Target, a GFA family protein: MPKGSCLCGAVRFTIDAEIAEATACHCSQCRKQTGHFLVDCEVPRKALSVTGDVTWFRSSRKVRRGFCATCGSVLFWDPVIDTDWTAVAMGAIDAPTGARLTRHIYTSQKGDYYRIPEDEEQEAFPPC

Starting nanobody, numbered sequentially along the chain: EVQLQESGGGLVQAGGSLRLSCAASGSIRGAIFVGWYRQAPGKQREVVAVIDYLDSIYYVDSVKGRFTISRDNAKNTVYLQMNSLKPEDTAVYYCNVKFGFSPSRAEWGKGTLVTVSS

Modelled complex:
């Protein structure tokens, strides 16, 4: 059962589900919040159990972003609309994760200082 | 499982207008993307217009200023207003609604044919 935490350990979580595929989001909000891009996985809401105090930033009408106010770790990307899933930052999940990064989205907003492996699927959303 | 049905396609003269509708069988309030794609004969499917989870609207360059995407969550419907149509707009138009970023959370309509004659 995957487990994880923020850097300082004040926020901890477990995921009662398999995680197999991760998505990298290169949008400007994800890049500014993380300092690069956000890699996360979608998990069923009922599978995620969290302890500790998560601080939330409402980054848009439809999304809030969870982080640890003590250490700054980015933890969650959460649709505030009616969904049965939420997203967990892969960097907060302890190895072994069982997951692979297979897909990149918002590549039209990608930073200019890095490349994406050619064998990983890319979607430009929004297209350039 | 939400199902999508397009309507409003047909034959139109160049310079004319059409309004496509995409009726969903259930709520689209949980959708993080809504969009229209098209596929011309012998070509790959391409994006036409998208409203993303940031409420940003994207149009492919060839339709900017001519096409308008909108959605009506109360009616569970996505629209594409197509003005100043050109023969190169001839394609099957598909509605797409994504409830997550995974391909398994995307729903596609069956498509509606738009033919623009010169």
């Amino acid at each position: 059962m995957p487990k994880g935490s923020c850097l300082c350990g004040a926020v901890r979580f477990t995921i009662d589900a398999e995680i197999a595929e991760a998505t990298a989001c290169h949008c400007s909000q994800c890049r500014k919040q993380t300092g690069h891009f956000l890699v996360d996985c979608e998990v069923p809401r009922k599978a995620l159990s969290v302890t500790g105090d998560v601080t939330w930033f409402r980054s848009s009408r439809k999304v809030r972003r969870g982080f640890c106010a003590t250490c700054g770790s980015v933890l969650f990307w959460d649709p505030v609309i009616d969904t049965d899933w939420t997203a967990v930052a892969m960097g907060a999940i302890d190895a072994p994760t069982g997951a692979r990064l297979t897909r990149h989205i918002y590549t039209s907003q990608k930073g200019d200082y890095y490349r994406i492996p050619e064998d990983e699927e890319q979607e430009a959303f929004p297209p350039c | 499982e939400v199902q999508l049905q397009e309507s409003g396609g047909g034959l139109v003269q160049a310079g004319g207008s059409l309004r496509l509708s995409c009726a969903a069988s259930g709520s689209i309030r949980g959708a993080i993307f809504v969009g229209w794609y098209r596929q011309a004969p012998g070509k790959q499917r391409e994006v036409v217009a998208v409203i993303d989870y940031l409420d940003s609207i994207y149009y492919v360059d060839s339709v900017k200023g001519r096409f308008t995407i909108s959605r009506d969550n109360a009616k569970n419907t996505v629209y594409l207003q197509m003005n100043s149509l050109k023969p190169e707009d001839t394609a099957v138009y598909y509605c797409n609604v994504k409830f997550g970023f995974s391909p398994s959370r995307a729903e596609w309509g069956k498509g509606t044919l738009v033919t623009v004659s010169s």

All structures and outcomes described here were predicted by computation at the binding interface, not measured.

## Round 1

When glycine 100 to lysine and serine 102 to glycine were introduced into the starting binder, predicted binding was weakened. In CDR3, Lys100 gained a salt bridge to target Asp40 and packed against target Trp77, while Gly102 lost the backbone hydrogen bond to target Glu42. The pose shifted, and binder Arg105 lost its contacts with target Glu42, Asp84 and Trp85, which may have outweighed the gains. The starting design remained the parent sequence.

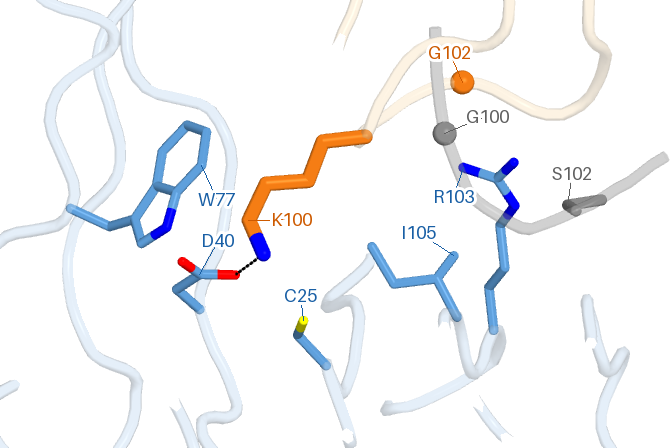
Glycine 100 to lysine and serine 102 to glycine, with the old binder overlaid on the new pose (old side chains gray, new orange, and target residues, including Asp40 and Trp77, blue). Dashes in these pictures mark polar contacts in a single prediction; the discussion ignores those that don't recur across predictions.

## Round 2

When lysine 98 to glutamine and glycine 100 to valine were modeled, the complex was strongly destabilized. Binder Lys98 had formed a salt bridge with target Glu123, and Gly100 had only grazed target Glu42 and Trp85. The variant could not be placed reliably, so lost charge and crowding of CDR3 were only possible explanations.

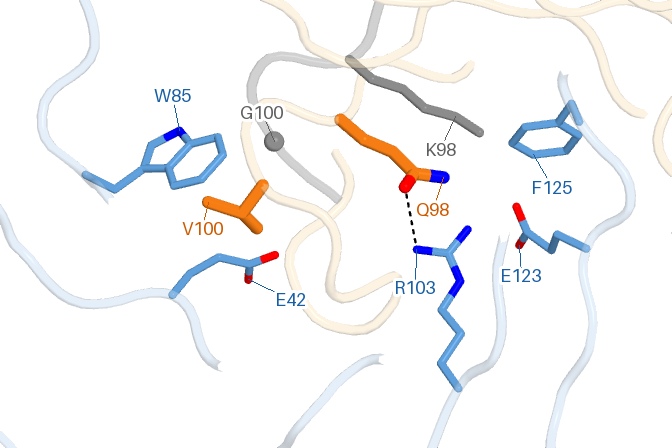
Lysine 98 to glutamine and glycine 100 to valine, with target Glu42, Trp85 and Glu123.

## Round 3

Tyrosine 58 to leucine with arginine 105 to asparagine gave a much worse predicted binder. In the parent sequence, Tyr58 of CDR2 lay against target Pro126 and Pro127, while Arg105 paired with target Glu42 and Asp84 and rested on Trp85. No dependable pose emerged, but neutral asparagine could not have replaced those salt bridges.

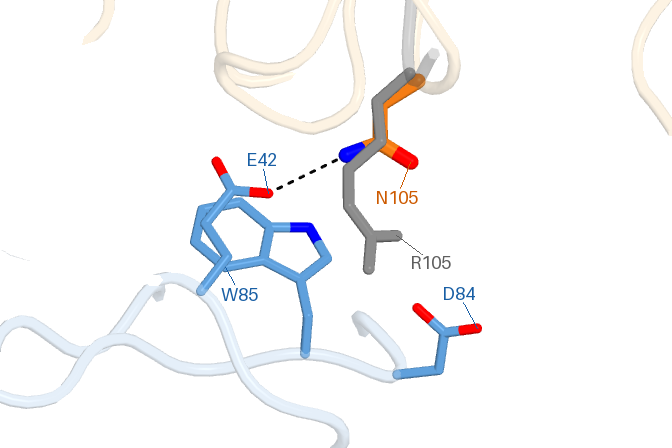
Arginine 105 to asparagine, with target Glu42, Asp84 and Trp85.

## Round 4

Adding phenylalanine 99 to glycine and glycine 100 to threonine was expected to make binding far weaker. The backbone of binder Phe99 had hydrogen-bonded to target Trp85. Shifting the flexible glycine by one position may have reshaped CDR3, although the new contacts were uncertain.

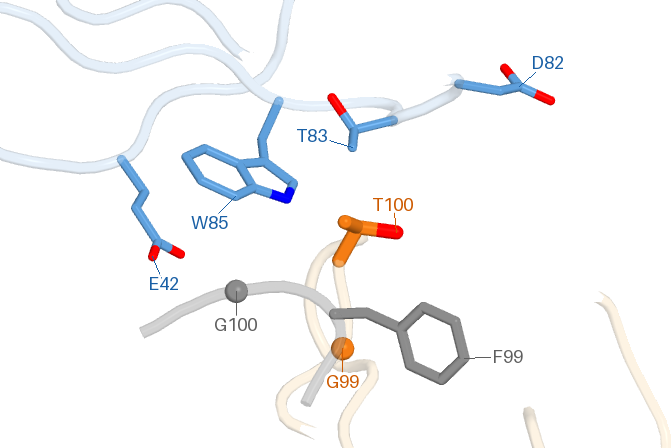
Phenylalanine 99 to glycine and glycine 100 to threonine, overlaid on the earlier pose, with target Glu42 and Trp85.

## Round 5

In the presence of tyrosine 53 to tryptophan and phenylalanine 101 to serine, modeled binding appeared diminished. Binder Trp53 lay against target Lys62 and Val63 without the tyrosine's contacts to Trp77 and Tyr106. Binder Ser101 kept the backbone hydrogen bonds to target Glu42 and Arg103 and added a bond to Glu42, but gave up packing against Trp77, Trp85 and Ile105. The polar gain apparently did not repay the lost hydrophobic contact.

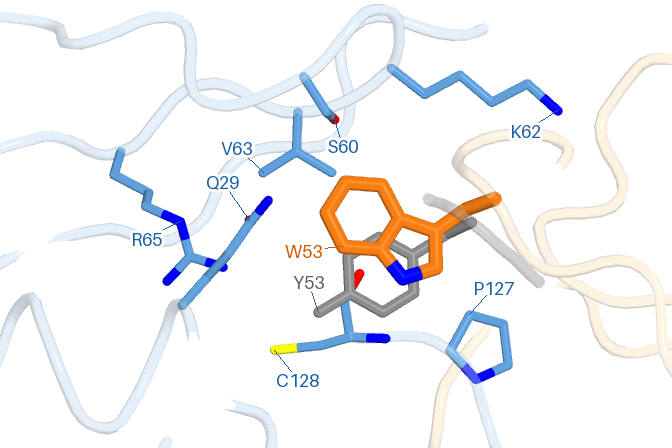
Tyrosine 53 to tryptophan, with target Lys62 and Val63.

## Round 6

When alanine 31 to glycine, aspartate 52 to tyrosine and phenylalanine 101 to leucine were introduced, predicted binding was greatly weakened. Binder Ala31 in CDR1 had been peripheral, whereas Asp52 had hydrogen-bonded to target Tyr106 and binder Phe101 had covered a hydrophobic patch. Without a trustworthy pose, the loss could not be traced to any one change.

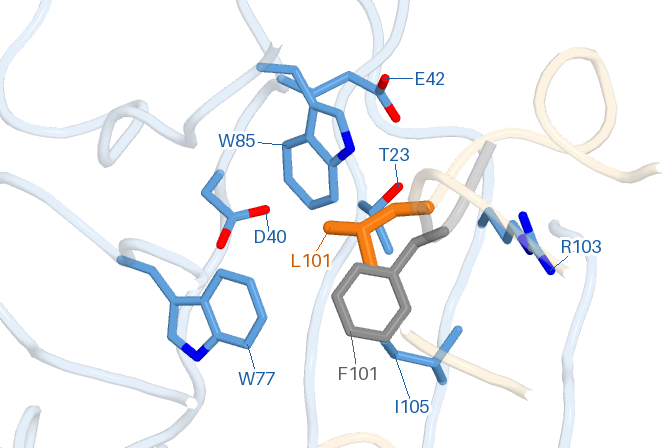
Phenylalanine 101 to leucine, with target Trp77, Trp85 and Ile105.

## Round 7

When aspartate 55 to glutamate, phenylalanine 101 to tyrosine and arginine 105 to valine were modeled, the complex was severely destabilized and its geometry uncertain. Binder Asp55 had paired with target Arg61 and Lys62, and glutamate preserved its charge. Removing binder Arg105 from its acidic partners was the least conservative change and a plausible contributor.

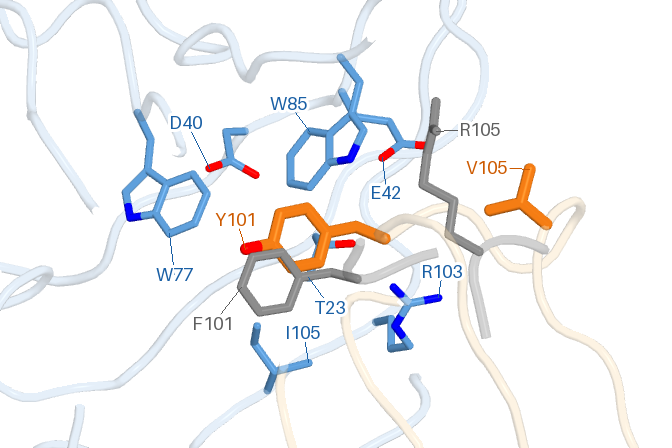
Phenylalanine 101 to tyrosine and arginine 105 to valine, with target Glu42, Trp77 and Trp85.

## Round 8

Tyrosine 53 to asparagine with glycine 100 to isoleucine produced a far worse predicted binder, with no well-defined placement. Asparagine probably could not cover target Val63, Trp77 and Tyr106 as the aromatic ring had. Isoleucine also put a β-branched side chain at binder position 100, as valine and threonine had earlier.

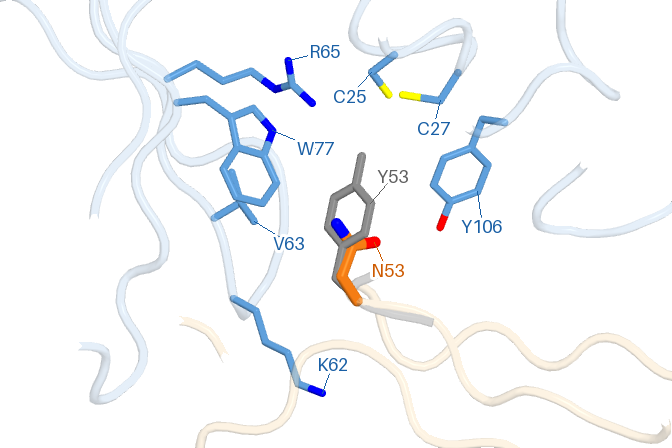
Tyrosine 53 to asparagine, overlaid on the earlier pose, with target Val63, Trp77 and Tyr106.

## Round 9

Adding valine 50 to leucine, serine 102 to tyrosine and arginine 105 to alanine was predicted to make binding much weaker. Binder Val50 had touched target Phe125, and binder Ser102 had bonded to target Glu42. Extra bulk at either site or the missing arginine could have been responsible, but the pose was too uncertain to tell.

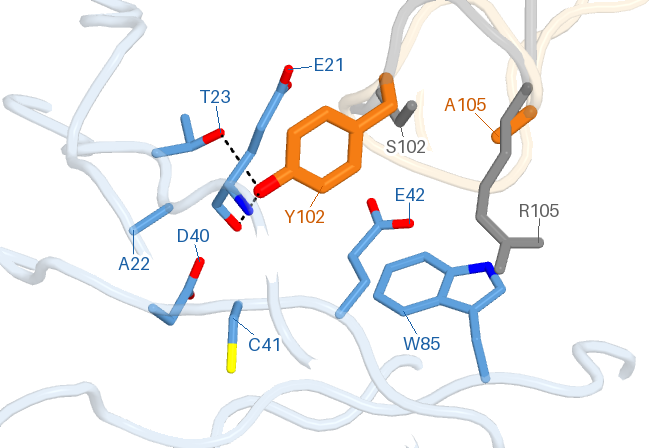
Serine 102 to tyrosine and arginine 105 to alanine, with target Glu21, Glu42 and Trp85.

## Round 10

With phenylalanine 33 to leucine and arginine 105 to asparagine present, computed binding appeared diminished. Binder residue 33 exchanged target Tyr106 for Pro126 and Pro127. Binder Asn105 hydrogen-bonded to target Glu42, probably a poor substitute for arginine's salt bridges and its packing against target Trp85.

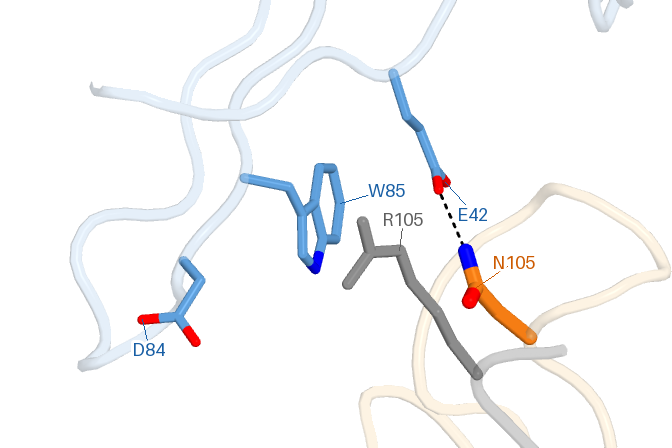
Arginine 105 to asparagine, with target Glu42, Asp84 and Trp85.

## Round 11

When tyrosine 58 to asparagine, serine 102 to glutamine and arginine 105 to serine were introduced, predicted binding was weakened. The binder shifted, with Asn58 meeting target Phe125 and Gln102 hydrogen-bonding to target Thr23 and Glu42. Binder Ser105 made no lasting contact, and the new interactions apparently did not compensate.

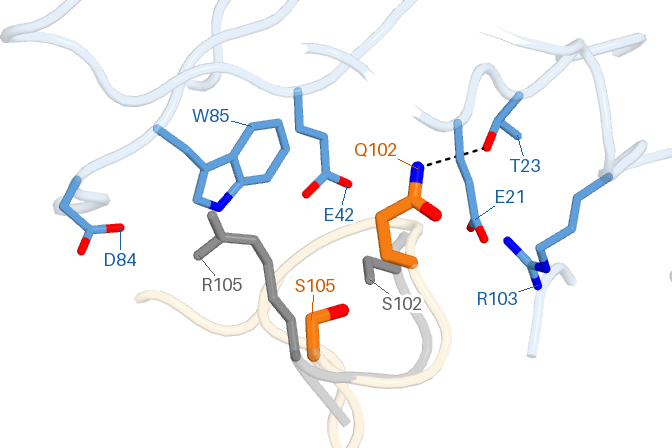
Serine 102 to glutamine and arginine 105 to serine, with target Thr23, Glu42 and Trp85.

## Round 12

When phenylalanine 101 to tryptophan and serine 102 to glutamine were modeled, the complex was stabilized. Binder Trp101 kept its backbone hydrogen bonds and its contact with target Ile105, but traded Trp77 and Trp85 for Tyr106 and Phe125, while binder Phe33 left target Tyr106. Binder Gln102 retained the backbone bond to target Glu42 and also packed against it. The larger side chains may have filled the interface better, though neither was tested alone. This variant became the parent sequence.

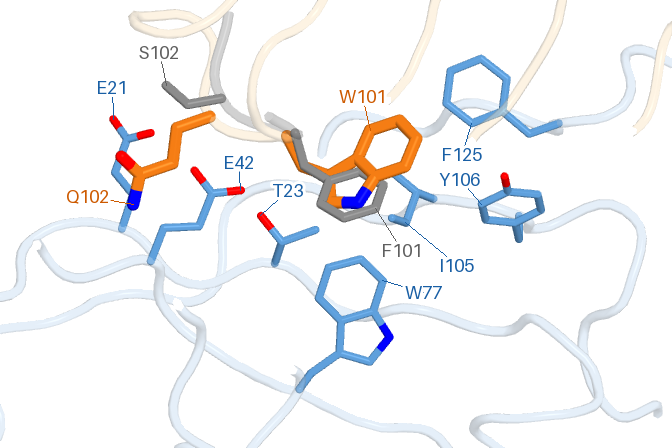
Phenylalanine 101 to tryptophan and serine 102 to glutamine, with target Glu42, Ile105, Tyr106 and Phe125.

## Round 13

Arginine 29 to glutamate, tyrosine 58 to alanine and phenylalanine 99 to leucine gave essentially no change in predicted binding. Binder residue 29 stayed peripheral, Ala58 still reached target Pro126 and Pro127, and binder Leu99 kept the backbone bond to target Trp85. Neither aromatic ring seemed essential. Binder Asp55 lost its salt bridge to target Lys62, and the mutations were not carried forward.

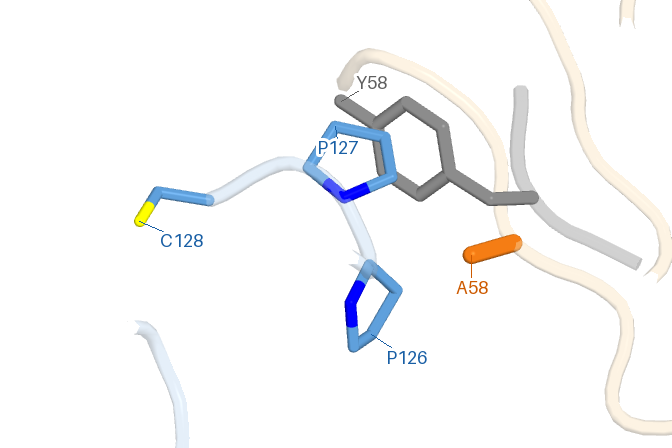
Tyrosine 58 to alanine, with target Pro126, Pro127 and Cys128.

## Round 14

Adding lysine 98 to glutamate, glycine 100 to isoleucine and glutamine 102 to asparagine was expected to make binding far weaker. In this parent sequence, Lys98 sat near the like-charged target Arg103, so reversing its charge might have helped. Any benefit may have been overwhelmed by branching at binder position 100 or a shorter side chain against target Glu42, but no reliable structure showed this.

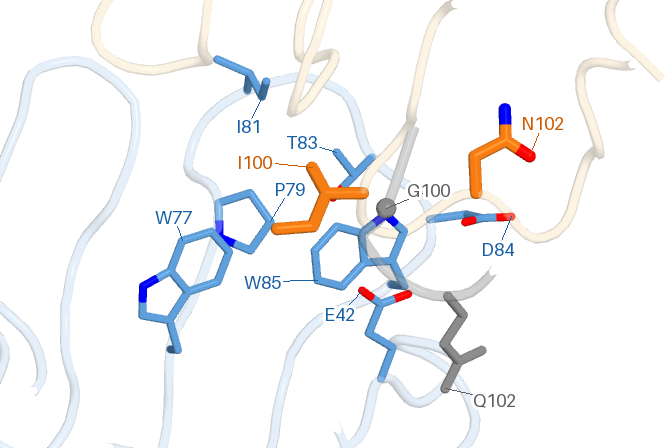
Glycine 100 to isoleucine and glutamine 102 to asparagine, overlaid on the earlier pose, with target Glu42 and Trp85.

## Round 15

In the presence of phenylalanine 33 to asparagine, aspartate 52 to serine and tyrosine 58 to leucine, modeled binding appeared reduced. Binder Asn33 only brushed target Phe125, where the ring had packed, and binder Ser52 lost the hydrogen bond to target Tyr106. Binder Leu58 kept target Pro126 but not Pro127. Together, the smaller side chains probably loosened the fit.

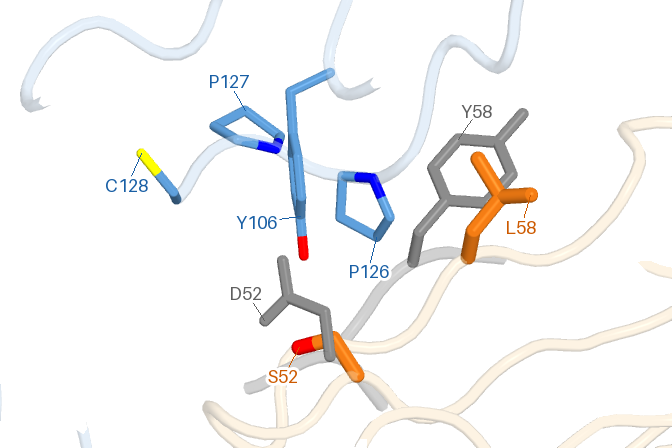
Tyrosine 58 to leucine and aspartate 52 to serine, with target Tyr106, Pro126 and Pro127.

## Round 16

When phenylalanine 33 to leucine, tyrosine 53 to isoleucine and phenylalanine 99 to valine were introduced, predicted binding was essentially unchanged. Binder Leu33 still met target Phe125, and binder Val99 kept the backbone bond to target Trp85. Binder Ile53 left target Trp77 and Tyr106 but packed against Lys62, Val63 and Ile81. Aliphatic side chains seemed adequate here, and the parent sequence was retained.

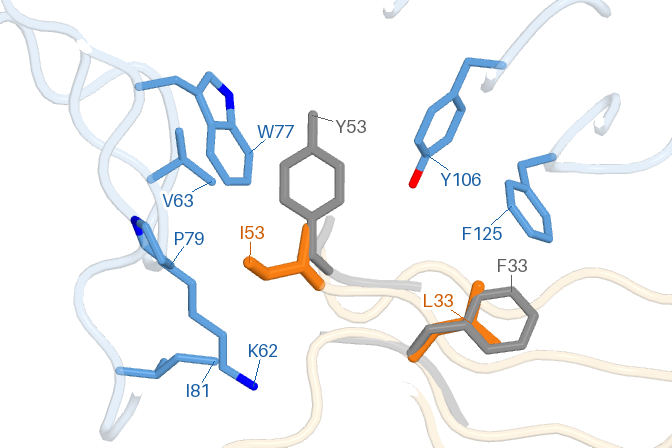
Tyrosine 53 to isoleucine and phenylalanine 33 to leucine, with target Val63, Ile81 and Phe125.

## Round 17

When glycine 30 to leucine, aspartate 52 to asparagine and glycine 100 to serine were modeled, the stability of the complex was largely unaffected. Binder Leu30 gained packing against target Ile81 and Asp82, while binder Asn52 kept the bond to target Tyr106 and added one to the Pro127 backbone. Binder Ser100 engaged target Glu42 and Trp85, but binder Arg105 lost both, perhaps cancelling the gains. The mutations were not kept.

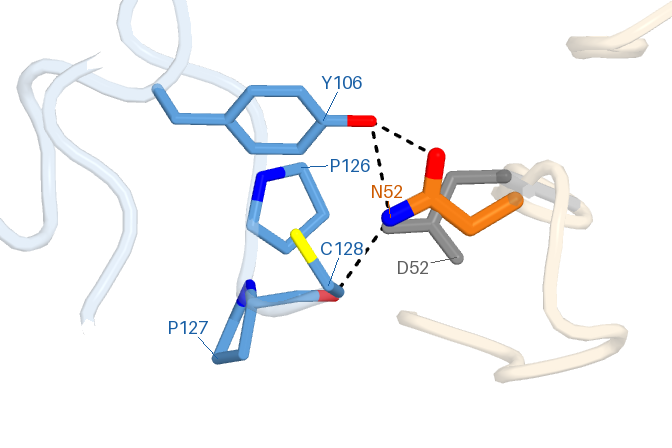
Aspartate 52 to asparagine, with target Tyr106 and Pro127.

## Round 18

Leucine 54 to lysine, serine 56 to isoleucine and tyrosine 58 to alanine gave a better predicted binder. In CDR2, Lys54 only skimmed the target, as leucine had, residue 56 still made no stable contact, and Ala58 kept target Pro126 but not Pro127. Elsewhere, binder Gln102 gained a hydrogen bond to the backbone of target Glu21. Contacts at the mutated sites did not explain the improvement. All three mutations were kept.

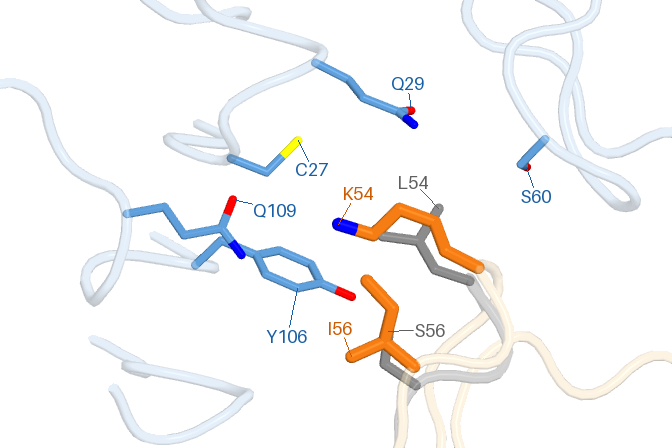
Leucine 54 to lysine and serine 56 to isoleucine, with target Gln29, Ser60 and Tyr106.

## Final design and target preferences

Best design: EVQLQESGGGLVQAGGSLRLSCAASGSIRGAIFVGWYRQAPGKQREVVAVIDYKDIIAYVDSVKGRFTISRDNAKNTVYLQMNSLKPEDTAVYYCNVKFGWQPSRAEWGKGTLVTVSS

This design combined the mutations of rounds 12 and 18. It was predicted to bind far better than the starting nanobody, with moderate confidence in the modeled interface.

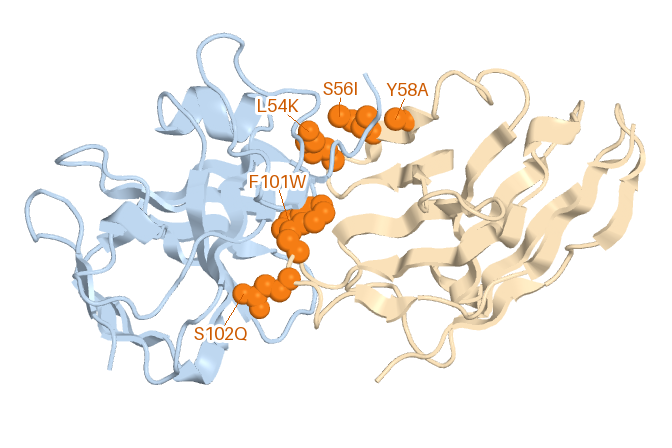
The final complex, with the target pale blue, the binder pale orange and side chains that differ from the start as orange spheres.

The predictions favored a CDR3 held by backbone hydrogen bonds to target Glu42 and Trp85. Within that loop, they favored tryptophan at 101, against target Ile105, Tyr106 and Phe125, together with glutamine at 102 beside target Glu21 and Glu42. Arginine at binder position 105 supplied both positive charge and packing, and every variant lacking it fared worse, though always alongside other mutations.

Elsewhere on the binder, the models favored aspartate or asparagine at 52 to hydrogen-bond with target Tyr106, and retained aspartate at 55 opposite target Arg61. Binder positions 33, 53 and 99 accepted smaller hydrophobic side chains, and alanine sufficed at 58. The predictions argued against replacing Arg105, against small polar residues at 33, 53 or 101, and against β-branched residues at 100, where only glycine and serine appeared without a loss.